A tyrosine on one helix of thymidylate kinase from Lactococcus lactis subsp. cremoris marked the site, in a nonpolar patch bordered by charged side chains. This enzyme was the target of a 69-residue minibinder. All structures and binding effects described here were computed, and only experiment could confirm them.

Target sequence: MNGILISLEGPDGAGKTTVLQEILPEIQKMKREVVPTREPGGVRVAEEIRQIILDPKNTEIDSKTELMLFEAARRLHMQEKMLPALRAGKVVIVDRFIDSSVAYQGYGRDLGVEVVDWLNYFATDGLKPDLTLYFDIDTDVALERIMKNRADEVNRLDLERAEMHRKVREGYLEIVAKEPERFVKIDASQSLEKVVADTLEVLKKRFVSEF

Starting binder: MSPLERKLFRFPWLDLDDEEDREVIKKAVIYMLKNPDDDDDDGGISEEEQERLKQILKNLDPEALDELE

Here is the predicted structure of the unmutated complex.
């Protein structure tokens, strides 16, 4: 595969999407064309699957069905958008990929890491990122940040979300420990400015020939 | 986790710094406010929970709240 695959991962409150938007102008200066994308979604049918998952009327979607829908969306997205771009020698930057399913469904929904790893392998034919940027944030810091973006009256709600956030973060930290060559951990508790600077430093050092 | 919280946080993988993902939460809040008696395992939502949802909607999209009232 001639291209470069970079994934962004992290729990809610890490500011991952905002960081991506802030770094895009700099990474688009790379010699290769940069293709930003996201999961679930990124292509028409995968976006339709995303809408099925997110429709509040679809309360009958259980954790296993959710996982299978994510993996179906992933297969479509990979075949239609990611692989063609990678074969063309482009840089693909995907906002969430295989590690999200392990962290959120394997650990967070308690479906089991082995099952999710097998489904990821089946869906992707073993495609893995060349680099995964993991945006790490302590649960208490993440909840405080989330509250600043919403009404102050959600304090008890934020406490119960803390348990899911902790499970997901623990899951990510386990994944990072298993594949330390693929991951770079970014301290997302820092200011946006510092997180963006750290992210760009990692990218410029890892892919120095591309800048 | 309360029934309201389970409905709102079914999707912990959403990134709330993303406008499109905040729209998902807004749509879920609007749906629950329009269907307070909907039985989805835990019964409907109480008047106290409805007021809490209205406050959340007011912060997300006050125009949408005005249209409901």

Each candidate was built from, and compared with, the best design so far, called the reference. All substitutions were in the binder.

The first candidate carried F11->Y, in helix 1, where the phenylalanine lay against target I53 and L54. Predicted affinity stood below that of the reference. No reliable pose emerged to show how the added hydroxyl was accommodated, and the substitution was dropped.

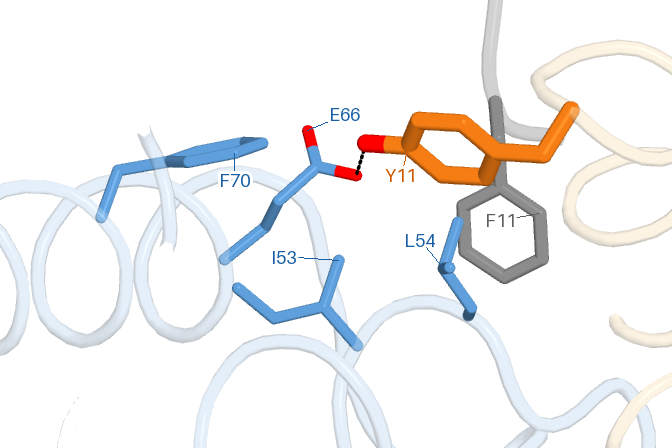
F11->Y, with the old side chain gray, the new one orange, and target I53, L54, E66 and F70 blue. The close-ups each come from a single predicted structure, whose polar contacts are dashed; some don't hold up in repeat predictions, and the text doesn't count them.

The next paired F9->Y with L16->A. F9, in helix 1, touched target L157 and R161, while the loop residue L16 hydrogen-bonded through its backbone to target D12. The target was expected to find this a roughly unchanged partner. Its placement was too uncertain to interpret, and the starting design remained the reference.

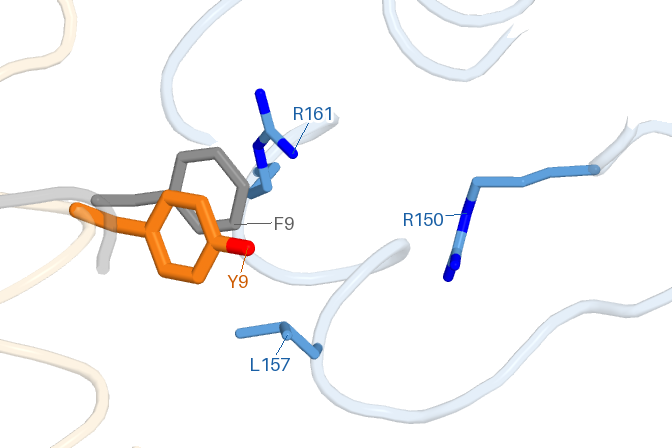
F9->Y beside target R150, L157 and R161.

P12->V came with Q55->Y. The proline, at the end of helix 1, rested on target Y104 and M164; Q55, in helix 3, had no lasting contact. Modelled binding improved, and this became the reference. V12 stayed on target Y104, Y55 reached target E153, and binder F9 left target R161 and gained Y104, G108 and R109. Replacing the rigid proline may have let the helix settle differently, but neither substitution was tested alone.

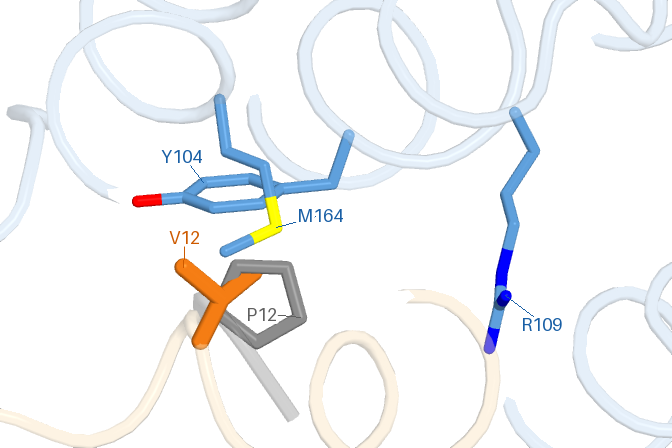
P12->V beside target Y104, R109 and M164.

M32->F, D40->G and Y55->V were made together. M32, in helix 2, had no regular partner, the loop residue D40 grazed target T59, and Y55 leaned on target E153. Computed affinity stood slightly above that of the reference, and all three were kept. F32 now met target P56, while G40 and V55 only brushed target T59 and N155, respectively. Aromatic rings sit well against proline, a plausible contribution, though the small gain could not be assigned to one change.

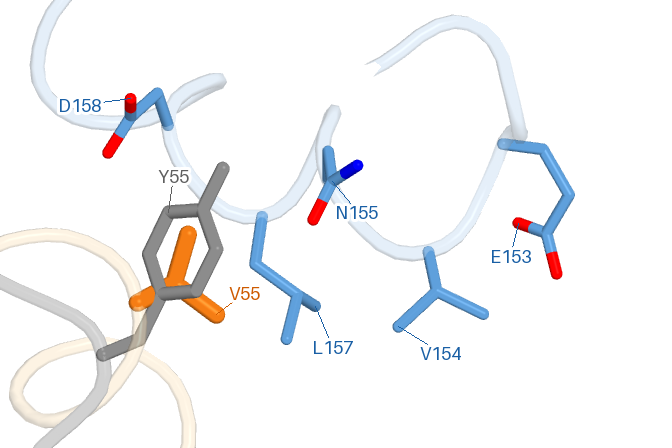
Y55->V near target E153, V154, N155, L157 and D158.

In helix 2, D21->W and V24->Y replaced an aspartate paired with target R50 and a valine touching target L54. The target was predicted to find this a looser partner, and it was set aside. Y24 still touched L54, but the binder shifted, with W21 against target R150, V154, D158 and R161 and binder F9 off target Y104. The lost salt bridge, the added bulk or both could have been responsible.

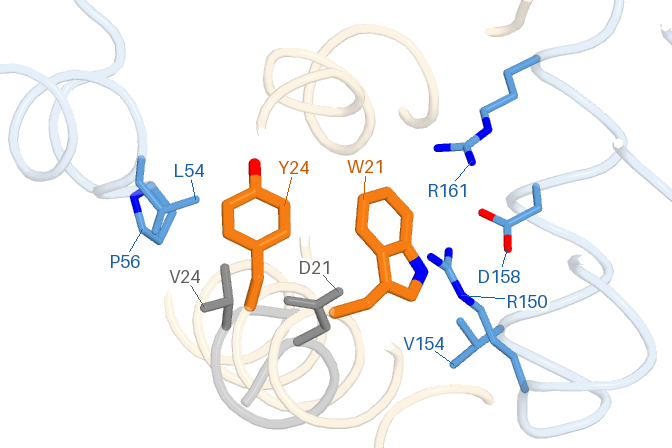
D21->W and V24->Y, with the old binder laid onto the new pose, near target L54, R150, V154, D158 and R161.

L14->Y altered the loop after helix 1, where the leucine rested on target L54. Here modelled binding became far worse, so the leucine stayed. Y14 hydrogen-bonded to target E66 and Q105 and touched F70 and Y104, yet the binder moved and its F9 lost target Y104. The longer, polar side chain apparently found partners at the expense of the surrounding fit.

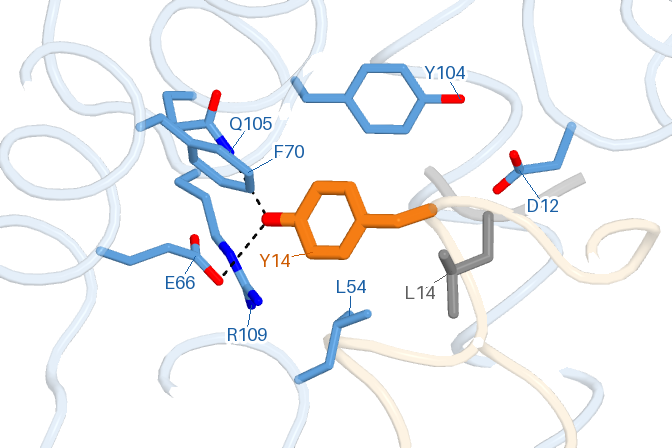
L14->Y among target L54, E66, F70, Y104 and Q105.

A28->W enlarged a helix 2 alanine that sat against target P56. Predicted affinity fell far below that of the reference, which was retained. W28 touched the same proline, but the pose changed, separating binder F9 from target Y104 and binder F11 from target P56. There was probably room for a methyl group but not an indole.

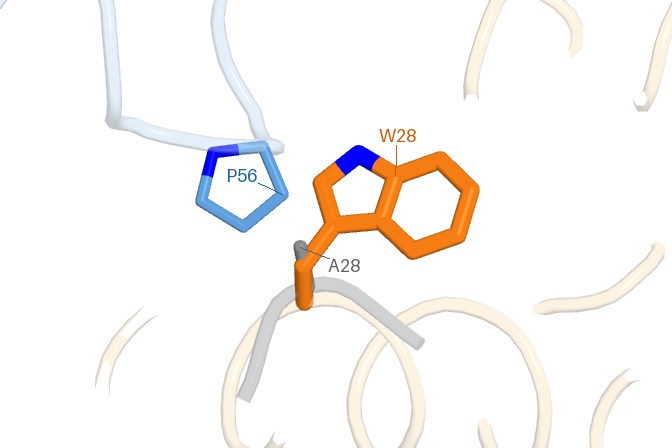
A28->W against target P56.

E5->R reversed a charge in helix 1, where the glutamate lay against the similarly charged target E160. The result was expected to be a looser partner and was not kept. R5 did form a salt bridge with E160, but the binder shifted and its F9 lost target Y104 and G108. One ion pair seemingly could not repay the disturbed packing.

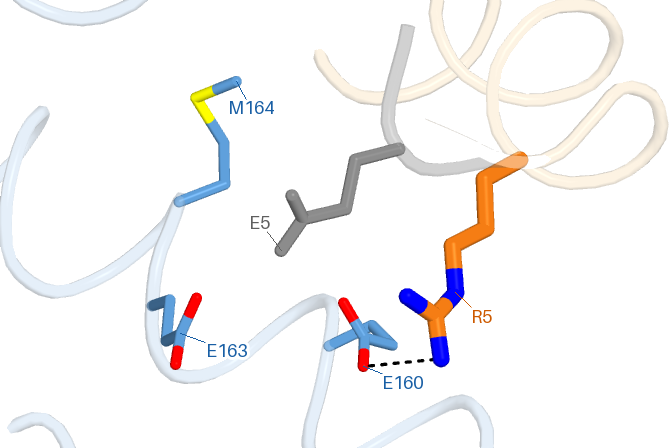
E5->R beside target E160, E163 and M164.

F11->Y was then tried in the current reference, where the phenylalanine touched target L54 and P56. Computed binding got better, and the substitution was carried forward. Y11 kept its contact with L54 and hydrogen-bonded to that residue's backbone, while binder R10 gained a salt bridge to target E66. Since the same substitution had fared worse earlier, the intervening changes may have positioned the ring where its hydroxyl could find a partner.

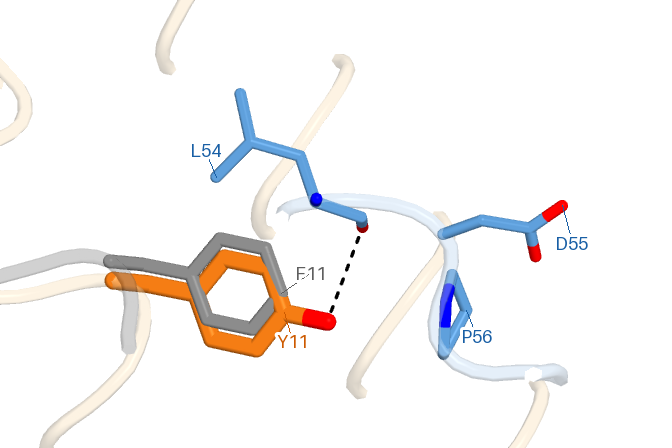
F11->Y beside target L54, D55 and P56.

W13->F trimmed a loop tryptophan lodged among target P40, R50, L54, F70 and Y104, its backbone hydrogen-bonded to target R96. Predicted affinity stood about level with that of the reference, and W13 was retained. F13 lost the two arginine contacts but held the rest, suggesting that a smaller aromatic ring could supply the important packing.

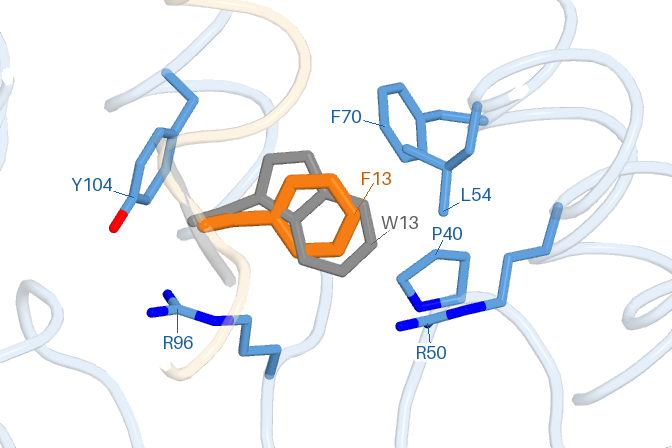
W13->F among target P40, R50, L54, F70, R96 and Y104.

D41->V changed the acidic loop after helix 2. The aspartate shared a backbone hydrogen bond with target T59 and lay against another acid, target D62. The target was predicted to find this a tighter partner, and it became the reference. V41 preserved the hydrogen bond and touched target E60 and D62. Relief of charge repulsion was the likely benefit.

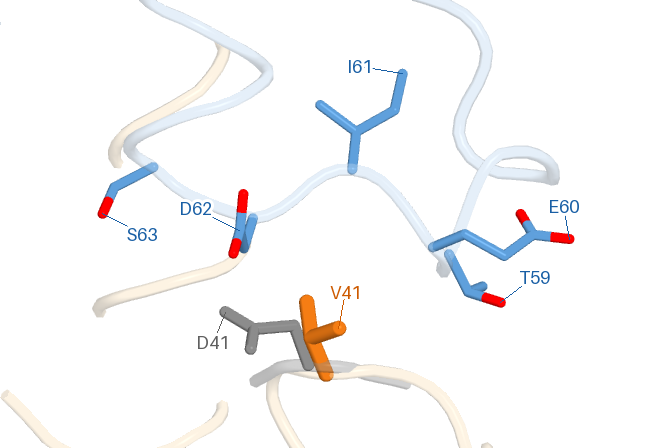
D41->V alongside target T59, E60, I61, D62 and S63.

V12->K placed a charge where valine nestled against target Y104, M164 and H165, with backbone hydrogen bonds to target R161 and H165. Modelled binding worsened greatly, and the valine stayed. No dependable pose was obtained, but a long, charged side chain would presumably be costly to bury in these largely nonpolar surroundings.

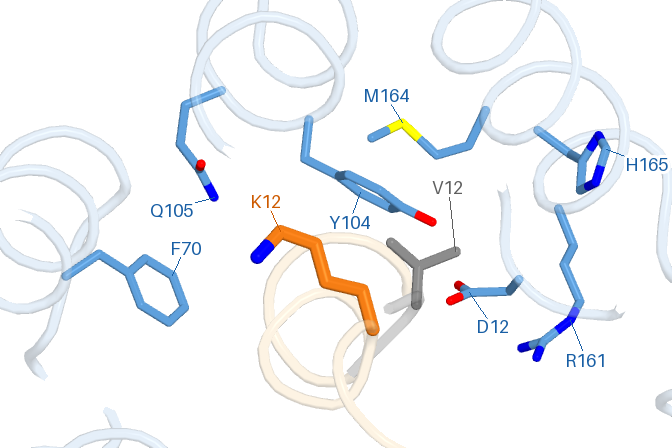
V12->K among target F70, Y104, R161, M164 and H165.

F9->I removed the ring that spanned target Y104, G108, R109, M164 and V168. Computed affinity stood below that of the reference, and the candidate was discarded. In a shifted pose, I9 reached only target R109 and M164. The shorter, branched side chain probably could not cover the same surface.

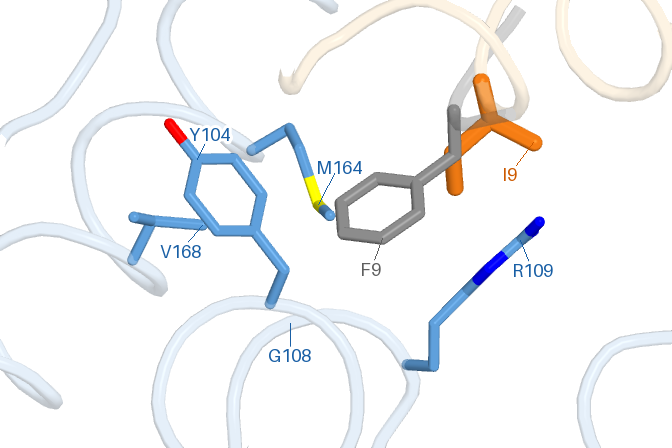
F9->I among target Y104, G108, R109, M164 and V168.

R52->T shortened a helix 3 arginine that paired with target E160 but also lay against the positive target R156. The target was expected to find this an essentially unchanged partner, so the reference stood. T52 touched target V154 and L157 instead. Losing an attraction and a repulsion together may have left little net effect.

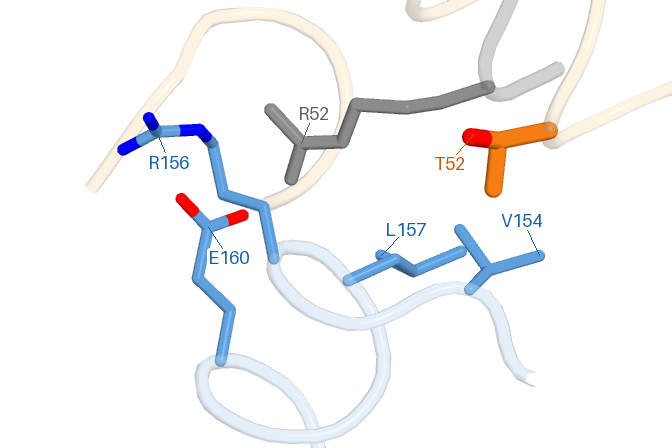
R52->T near target V154, R156, L157 and E160.

E5->D was combined with W13->M. E5 touched target M164, close to the acidic E160 and E163, and W13 filled the pocket formed by target P40, R50, L54, F70, R96 and Y104. Predicted binding got worse, and neither was adopted. D5 remained near target E160, while M13 touched only target F70 and Y104. An underfilled pocket was a plausible cause, although D5 could have contributed.

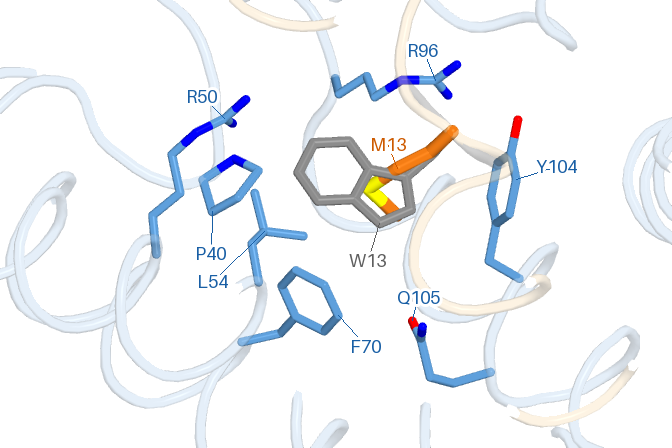
W13->M among target P40, R50, L54, F70, R96 and Y104.

W13->M, in that same pocket, was also paired with K54->R, at a helix 3 position with no persistent target contact. Modelled affinity stood below that of the reference, which was kept. R54 found no steady partner, and M13 again reached only target F70 and Y104. The recurrence pointed toward loss of the aromatic ring, though methionine was never tested alone.

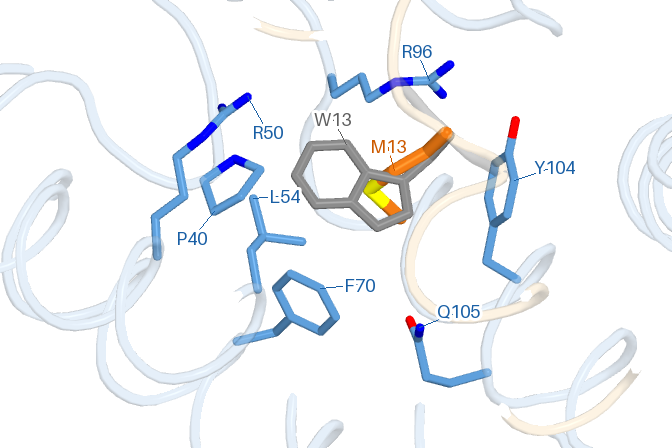
W13->M with target P40, L54, F70, Y104 and Q105.

The best design overall carried F11->Y, P12->V, M32->F, D40->G, D41->V and Q55->V, and was predicted to bind far better than the start, with a confidently modelled interface.

Final binder: MSPLERKLFRYVWLDLDDEEDREVIKKAVIYFLKNPDDDGVDGGISEEEQERLKVILKNLDPEALDELE

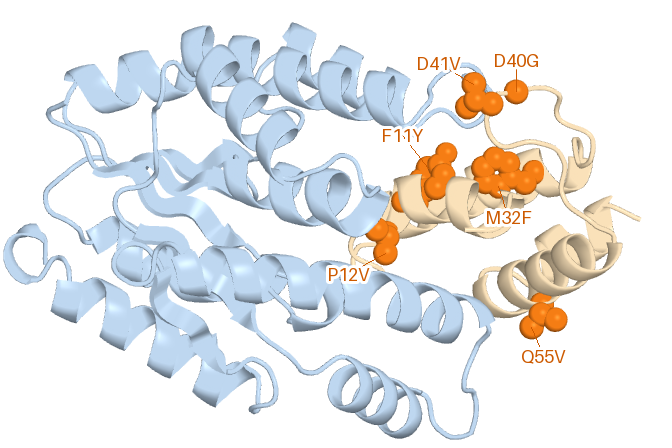
The final complex, with the target pale blue, the binder pale orange and side chains that differ from the start as orange spheres.

The predictions favored a binder anchored by helix 1 and the loop after it: phenylalanine at position 9 across target Y104 through R109, a compact nonpolar residue at 12, an aromatic ring at 13 beside target F70, and leucine at 14 on target L54. Tyrosine at 11 was favored only in the later design, where it reached the backbone of target L54. Around this core, the preferred design set a small residue at 28 and a ring at 32 against target P56, and an uncharged side chain at 41 beside target D62, while position 52 was more permissive.

The predictions disfavored lysine at 12, designs lacking the ring at 9 or 13, and those with bulky replacements at 14, at 28, or at 21 and 24 together. New hydrogen bonds or a salt bridge, as with arginine at 5, brought no expected gain when the binder shifted and its F9 left target Y104.